# A minibinder for a bacterial putative restriction endonuclease domain

A phenylalanine in a surface loop marks this site on the target, a bacterial protein containing a putative restriction endonuclease domain. Around it lie a short helix, strands bearing leucine and methionine, and several charged side chains. The binder is a 66-residue minibinder with two helices. Every structure and binding effect described here is inferred by computation, and none has been measured.

Target sequence: MGTQTVQTRRFSRQDYERLVAEGFFHPEERLELVDGELVMMTPQGSRHATAVRLTEDALRAVFGIGFDVRVQLPLALDPDSEPEPDLAVVVGSPRDYRDAHPQTAVLIVEVTDTTRSYDRERKARLYARAGIPEYWIVNLLEGYVEIYRHPAIVSSSDAAYQSRSIASSSDTISPVAAPERSLAVADLLP

Starting binder: MRDDDDDDDDERRRAELRELYYGLLEFKREELRLAREDPGSSDEEIAILIRQIEHAQRKADENFRR

Co-folded model of the target and the binder:
């Protein structure tokens, strides 16, 4: 089976959360909701897991008090979407989200070791539509970070980031929400 | 506050959840049936679907037979 989904039904985020709360999904199922579609996340290899941990450490070092670095946890981005990005930096503390998932983030990071462009474009549209100011793709296959900034609604039914740049393994990045700090791209790569 | 509208709303919401739950479970059972008929489906893929269905059925019994 080469696809992540085999369903024809759209789900609201409310219905998805009810199914989760009632225990419908097997604990081994790693799912996210994107534009009403249940998407099964592929198993993570050791290089992916290592990059997630390295990125978590780097983000915690760059973002201080007042931010929480969340790892593979849900974001309630709109009525039809609840993705679980590899990393998200949100305002506040963990206890602020005890009763509801965060509805936004100052930075979202996805770690990828594939070239599946459709899923990448779909995620970028979702995050831009949600107004997420900064989105990174840590590309393990090529060894760089793609940086997306300046989200904009480009039509009544579409959104995109207006800025895209590449940071190589010799570069540093200063996040939009922590502009006086920087991290080395090499520190995010296994 | 006691209210007949509150009781009717709860029953409607529970009926909606039950319908959603069993509808999705039926989709998973059909997915398994198709996978068993597809010579391209691996034994591991079939086993995963079976575990998902067994889990969901057990939870349905717990949630809707209480």
């Amino acid at each position: 089976m080469g696809t992540q989904t085999v369903q024809t039904r759209r789900f609201s985020r409310q219905d998805y959360e009810r199914l989760v709360a009632e225990g419908f999904f097997h604990p081994e199922e790693r799912l996210e909701l994107v534009d009403g579609e249940l998407v099964m996340m592929t198993p993570q290899g050791s290089r992916h897991a290592t990059a997630v941990r390295l990125t978590e450490d780097a983000l915690r070092a760059v973002f201080g008090i007042g931010f929480d670095v969340r790892v593979q946890l849900p974001l309630a981005l709109d009525p039809d979407s609840e993705p679980e990005p590899d990393l998200a930096v949100v305002v506040g503390s963990p206890r602020d989200y005890r009763d509801a998932h965060p509805q936004t983030a100052v930075l979202i990071v996805e770690v990828t070791d594939t070239t599946r462009s459709y899923d990448r474009e779909r995620k970028a549209r979702l995050y831009a539509r949600a107004g997420i100011p900064e989105y990174w793709i840590v590309n393990l296959l090529e060894g760089y970070v793609e940086i997306y900034r300046h989200p904009a609604i480009v039509s009544s039914s579409d959104a995109a980031y207006q800025s895209r740049s590449i940071a190589s393994s010799s570069d540093t990045i200063s996040p939009v929400a922590a502009p006086e700090r920087s991290l080395a791209v090499a520190d995010l790569l296994p | 506050m006691r209210d007949d509208d509150d009781d009717d709303d709860d029953e409607r919401r529970r009926a909606e959840l039950r319908e959603l739950y069993y509808g999705l479970l039926e989709f998973k059972r059909e997915e398994l049936r198709l996978a068993r008929e597809d010579p391209g489906s691996s034994d591991e893929e079939i086993a995963i679907l079976i575990r998902q269905i067994e889990h969901a059925q057990r939870k349905a019994d717990e949630n809707f037979r209480r």

All mutations are in the binder. Each mutant is built on the running best and compared with it.

## The target's loop and its surroundings

What does A56I do to the interaction with the target?

Prediction: It tightens the interaction. Ala56, on the binder's second helix, already touches the target's Phe24, and isoleucine probably covers that ring better with its larger nonpolar surface. Binder Leu17 and His55 also reach Phe24 now, although contacts with the target's Phe11 and Glu28 lapse. A56I is carried forward.

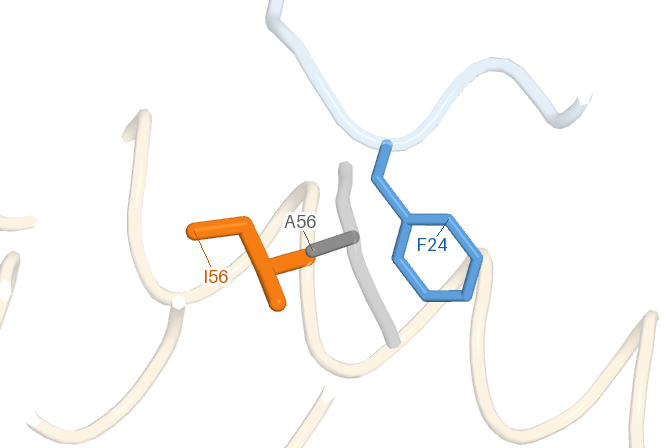
A56I beside the target's Phe24, with the old side chain gray, the new one orange and target residues blue. Each close-up shows one of several predicted models, with close polar atoms joined by dashes; some don't hold up in repeat predictions, and the text doesn't count them.

Does the mutant with L24W and E26N represent an improvement in binding?

Prediction: No, a large regression, and the binder cannot be placed reliably. On the first helix, binder Leu24 rests against the target's Leu19 and Phe25, while Glu26 only grazes target Thr8. Tryptophan may be too bulky here, but the two mutations are not tested separately.

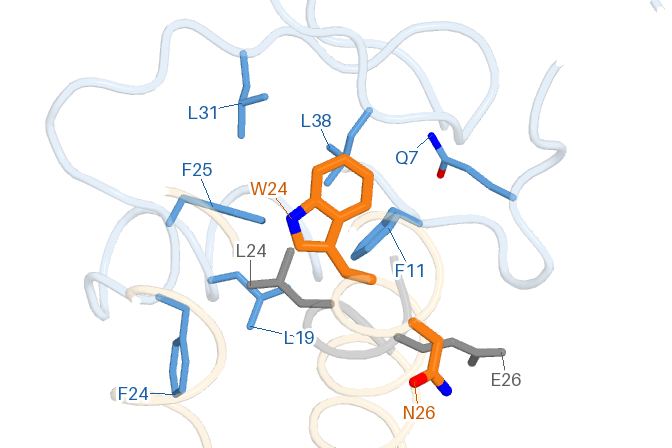
L24W and E26N, with target residues including Phe11, Leu19, Phe24 and Phe25.

Gain, loss or no change from K28H with E30R?

Prediction: Gain. Binder Lys28 forms a salt bridge with the target's Glu29, whereas histidine hydrogen-bonds to it and lies against both Glu29 and Met40. Position 30, also on the first helix, trades target Val6 for Thr8, and binder Leu49 reaches Met40. Fuller burial of that methionine may help, though neither mutation can take sole credit. Both join the running best.

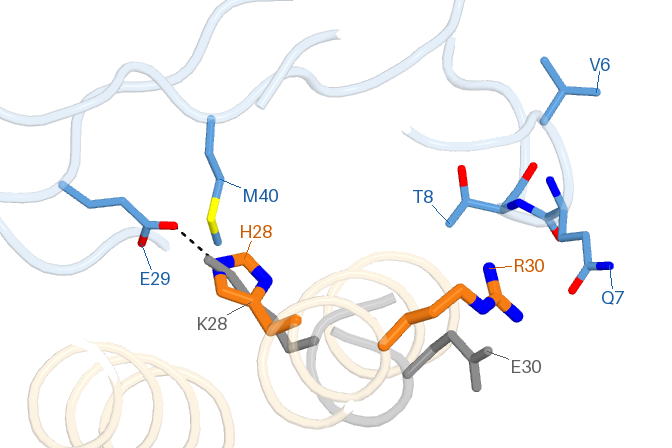
K28H and E30R, with the target's Val6, Thr8, Glu29 and Met40.

## The first helix and the target's strands

How would R13L with F27L change the interaction?

Prediction: It would weaken it greatly, leaving no dependable bound structure. In the running best, binder Arg13 makes a backbone hydrogen bond with the target's Arg18, and binder Phe27 spans target Thr8, Leu31, Leu38 and Met40. Either mutation could be responsible.

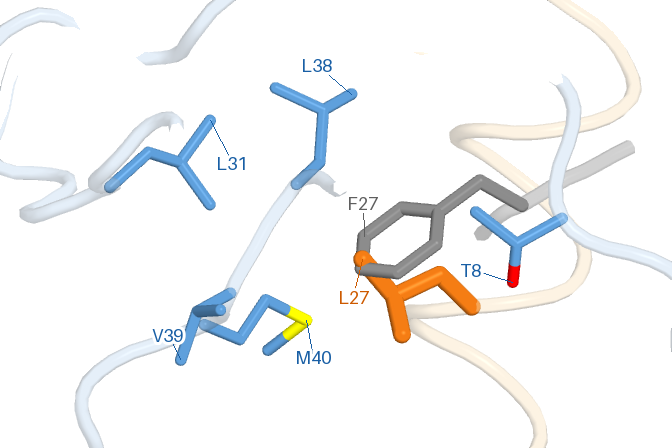
F27L, with the target's Thr8, Leu31, Leu38 and Met40.

Does F27L alone leave the binder's affinity intact?

Prediction: No, affinity drops sharply. Leucine keeps the target's Leu38 but loses Thr8, Leu31 and Met40. It is nonpolar like phenylalanine, but seemingly too small to bridge this patch. This mutation would suffice to explain the previous loss.

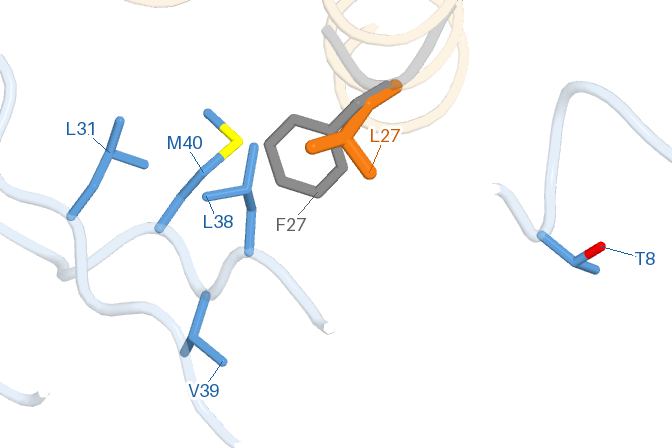
F27L as a single mutation, facing the target's Leu31, Leu38 and Met40.

If the running best acquires E16K and F27A, which way does binding move?

Prediction: Far downward, most likely. Binder Glu16 only brushes the target's Arg18, and lysine instead forms a salt bridge with target Asp15. Alanine at 27, however, scarcely reaches Leu38 and Met40, and binder Leu49 loses Met40 too. Removing the ring is the likelier cause, given the leucine result.

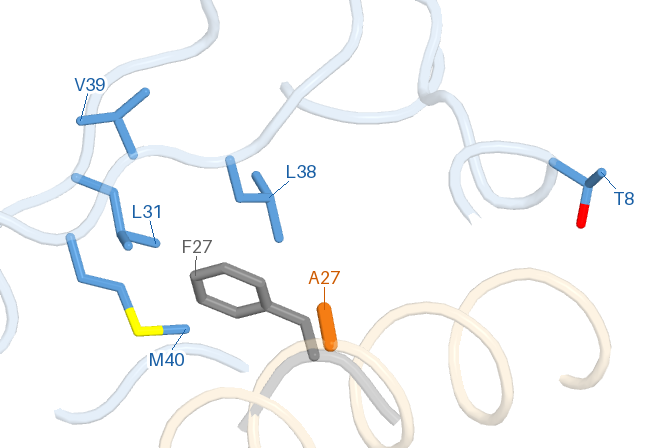
F27A, with the target's Thr8, Leu31, Leu38 and Met40.

## Along the first helix

What does D4Y do to the interaction?

Prediction: Nothing notable; the interaction holds. Near the binder's N-terminus, neither aspartate nor tyrosine makes lasting contact with the target. Binder Phe64 picks up target Phe24 with no evident benefit, and the mutation is not kept.

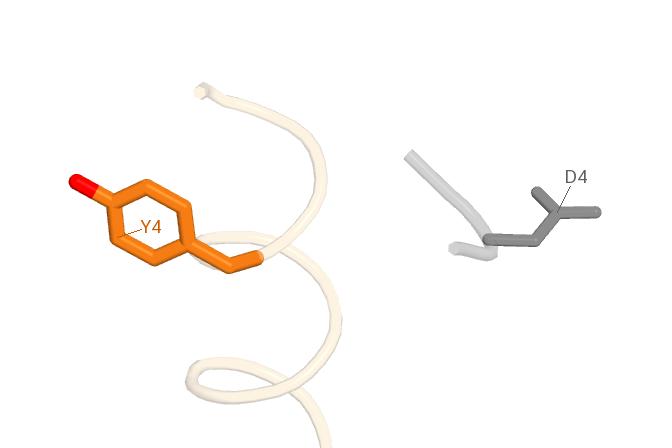
D4Y, with the old binder laid onto the new pose and no target residue close enough to draw.

Is the mutant with E16W and F27M an improvement?

Prediction: No, a severe regression, with no trustworthy binding position. Tryptophan adds bulk at the edge of the site near the target's Arg18, while methionine puts a flexible chain in place of the ring on the strands. Either could contribute.

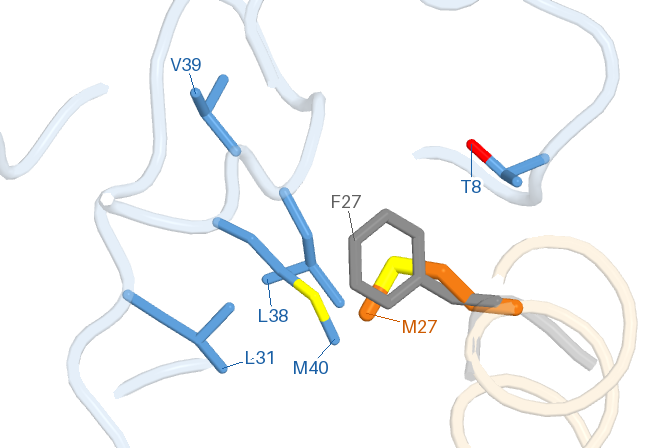
F27M, with the mutant laid onto the earlier design's pose beside the target's Leu31, Leu38 and Met40.

Gain, loss or no change from E16K with L17F?

Prediction: A large loss. Binder Lys16 again pairs with the target's Asp15, and Phe17 touches target Arg18, Glu22 and Phe24 just as leucine does. Elsewhere, binder Arg13 and His55 lose their hydrogen bonds to target Arg18 and Phe25, and binder Tyr21 leaves Phe24. The larger ring may unsettle its neighbors, but the lysine could also be at fault.

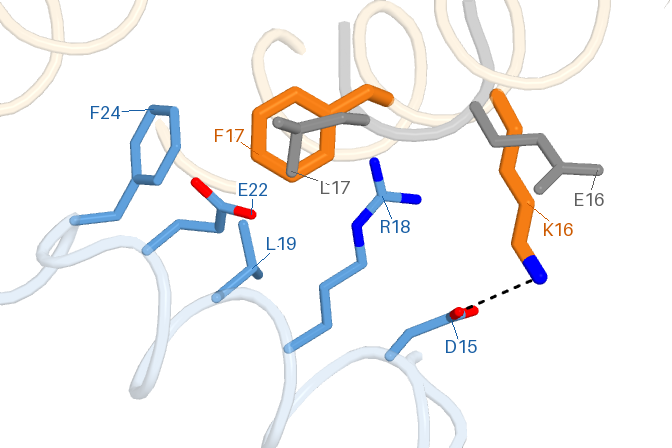
L17F and E16K, with the target's Asp15, Arg18, Glu22 and Phe24.

How would E11R change the interaction?

Prediction: It likely wouldn't change it. Binder position 11 has no persistent target contact with either side chain, so the reversed charge appears to have nothing to act on. The running best stays as it is.

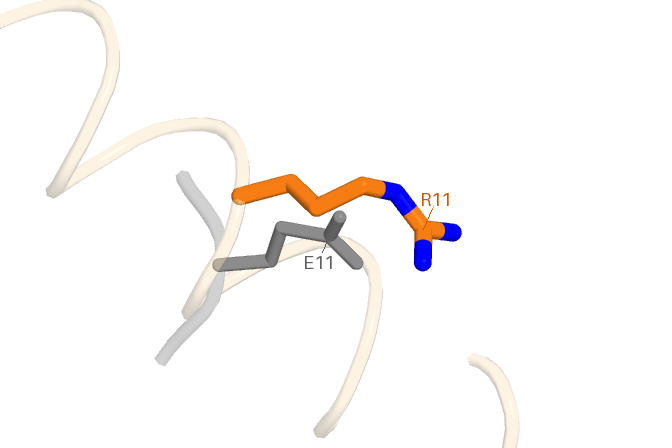
E11R, with no target residue near enough to be drawn.

Do F27Y and R30L leave affinity intact?

Prediction: No, affinity drops. Tyrosine keeps the target's Leu38 and hydrogen-bonds to the backbone of Met40, but gives up phenylalanine's packing with Thr8, Leu31 and Met40. Binder Leu30 touches target Val6 instead of Thr8. The hydroxyl may pull the ring out of its nonpolar seat, although its effect is not isolated.

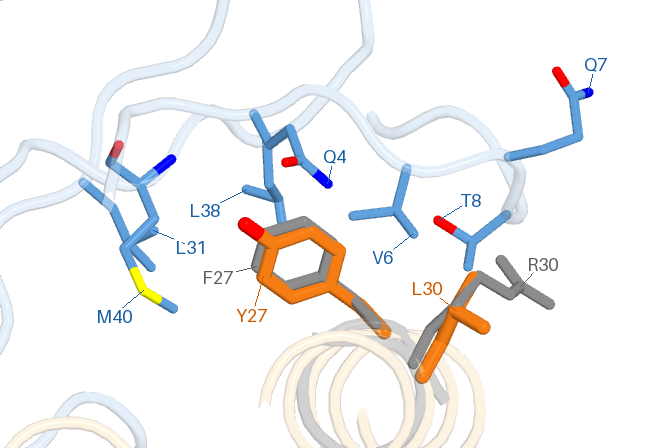
F27Y and R30L, with the target's Val6, Thr8, Leu38 and Met40.

If the running best acquires R13M and L17Q, which way does binding move?

Prediction: Steeply downward, most likely. Neither new side chain stays in touch with the target. The bond from binder position 13 to target Arg18 disappears, as does the packing of position 17 against Arg18, Glu22 and Phe24. Polar glutamine plausibly suits that spot poorly, though R13M may share the blame.

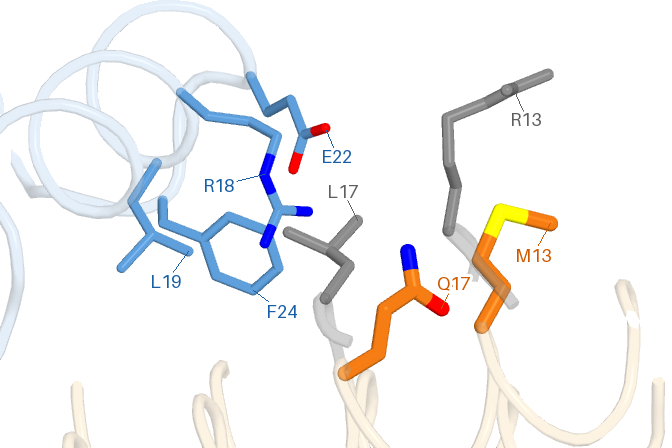
L17Q and R13M, with the target's Arg18, Leu19, Glu22 and Phe24.

What do F27M and A60R do to the interaction?

Prediction: They loosen it considerably. Binder Met27 reaches the target's Gln7, Leu38 and Met40 but misses Thr8 and Leu31. On the second helix, Arg60 only skims target Phe24, as alanine does. The lost ring seems the likelier cause, though binder Arg13 also comes close to the like-charged target Arg18.

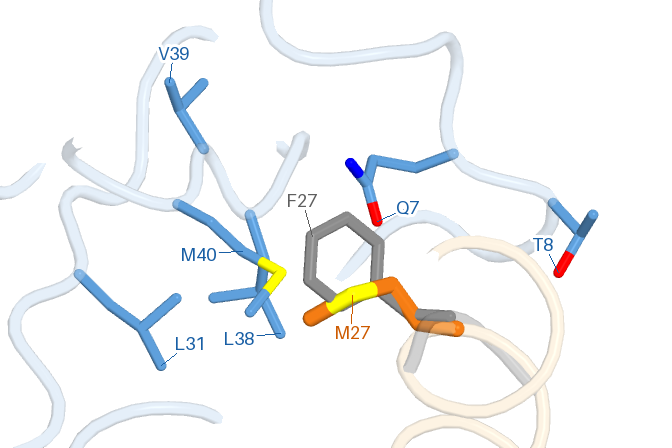
F27M, with the target's Gln7, Leu31, Leu38 and Met40.

Does the mutant with L20D and E31D improve binding?

Prediction: No, it is a major regression, and no credible complex emerges. Binder Leu20 nestles among the target's Phe11, Asp15 and Leu19, and binder Glu31 lies against Met40. Aspartate at 20 would bury a negative charge beside another, which is probably costly. Shortening residue 31 may add to the damage.

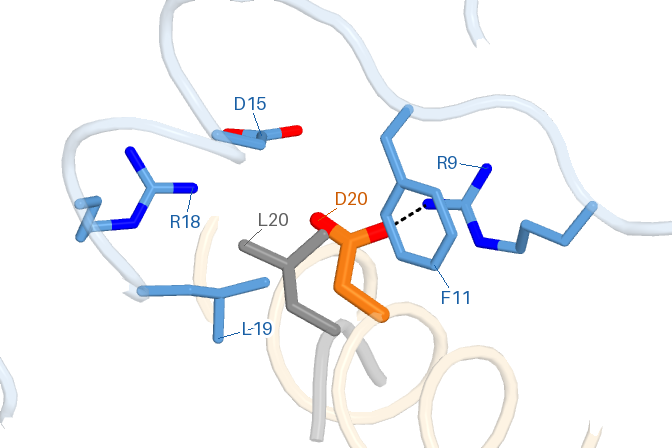
L20D, with the target's Phe11, Asp15 and Leu19.

## Both helices against the site

Gain, loss or no change from L17V with H55K?

Prediction: Loss, and the binder shifts on the target. Binder Val17 no longer holds target Arg18, Glu22 or Phe24. Binder His55 hydrogen-bonds to the backbone of target Gly23 and Phe25 and lies along Phe24, Phe25 and His26. Lysine bonds to the backbone of Gly23 and Phe24 but packs only with Phe24. Reduced coverage at either position could explain the result.

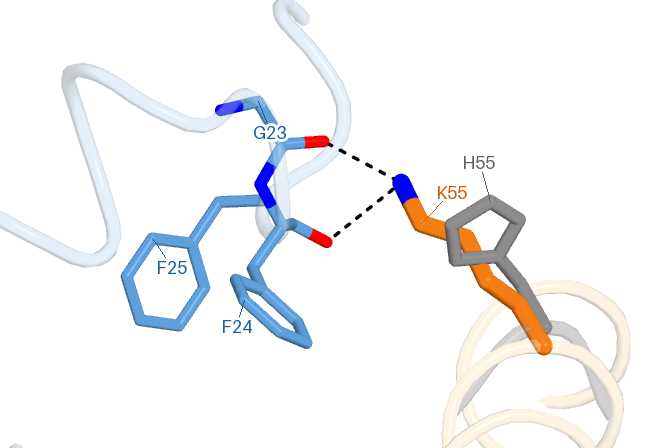
H55K beside the target's Gly23, Phe24 and Phe25, with the old binder laid onto the new pose.

How would K59I with N63Q change the interaction?

Prediction: It would strengthen it. On the second helix, Ile59 covers the target's Gly23 and Phe24 as lysine does, but without a charge. Binder Gln63 keeps asparagine's contact with Phe24 and adds a hydrogen bond to target Glu22, presumably through its longer reach. Either may supply the gain, and both are carried forward.

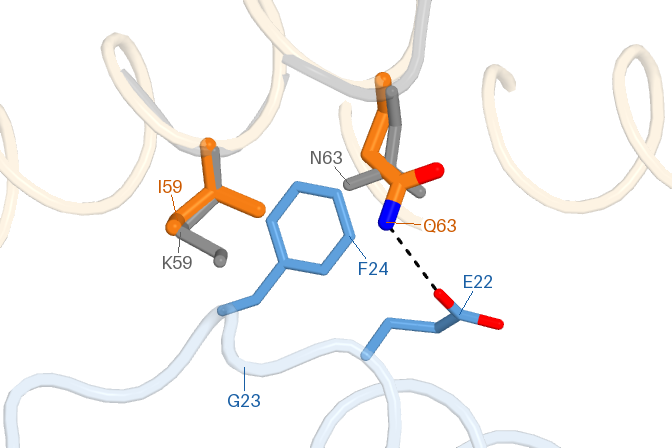
K59I and N63Q, with the target's Glu22, Gly23 and Phe24.

Does F27L leave the affinity of this new running best intact?

Prediction: No, affinity drops, though less steeply than before. Leucine again retains the target's Leu38 while losing Leu31 and Met40. The revised second helix may cushion the loss, but phenylalanine is still favored.

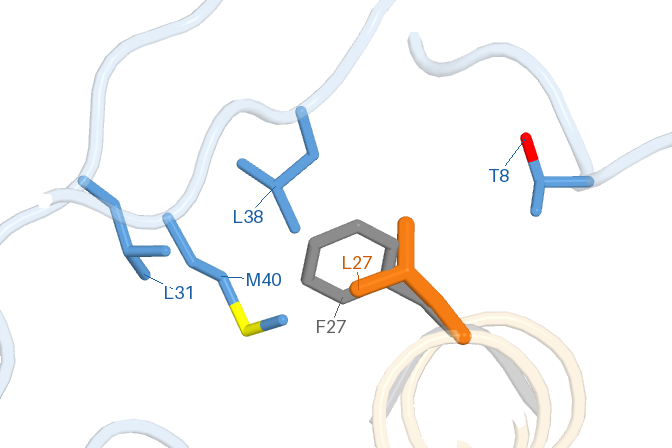
F27L in the updated binder, with the target's Leu31, Leu38 and Met40.

If the running best acquires L17I, which way does binding move?

Prediction: Downward, most likely. Isoleucine touches the same target residues as leucine, Arg18, Glu22 and Phe24, and binder Gln63 even gains a bond to the Glu22 backbone. These contacts do not explain the loss. Isoleucine's branch near the backbone may simply suit the helix less well.

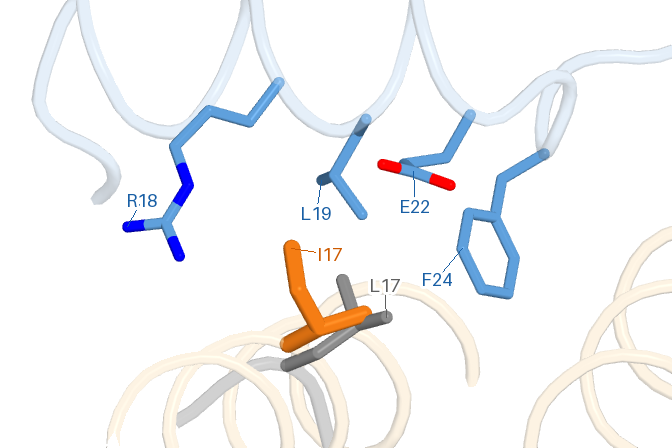
L17I, with the target's Arg18, Leu19, Glu22 and Phe24.

## The whole interface

The best design carries K28H, E30R, A56I, K59I and N63Q. It is predicted to bind far better than the starting design, and its interface is modelled with confidence.

Final binder: MRDDDDDDDDERRRAELRELYYGLLEFHRRELRLAREDPGSSDEEIAILIRQIEHIQRIADEQFRR

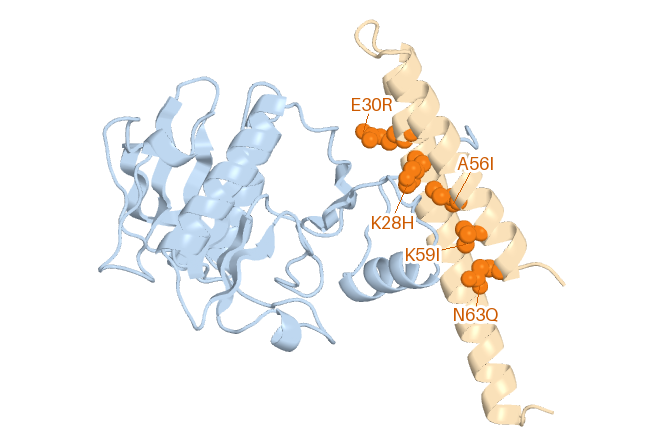
The final complex, with the target pale blue, the binder pale orange and the side chains that differ from the start as orange spheres.

The predictions favor surrounding the target's Phe24 with nonpolar side chains: binder Leu17, Tyr21 and Leu24 from the first helix, and Ile56 and Ile59 from the second. They also favor phenylalanine at binder position 27, spanning target Leu31, Leu38 and Met40, and leucine at 20, against target Phe11 and Leu19. At the rim, the preferred binder residues combine packing with hydrogen bonds: His28 with target Glu29, His55 with the loop backbone and Gln63 with target Glu22.

The clearest things to avoid are leucine at binder position 27 and isoleucine at 17, each predicted to weaken binding by itself. Other replacements at those positions, a charge at 20 and extra bulk at 24 also look unfavorable, though they appear only in paired mutations. The changes at positions 4 and 11, away from the target, bring no predicted benefit.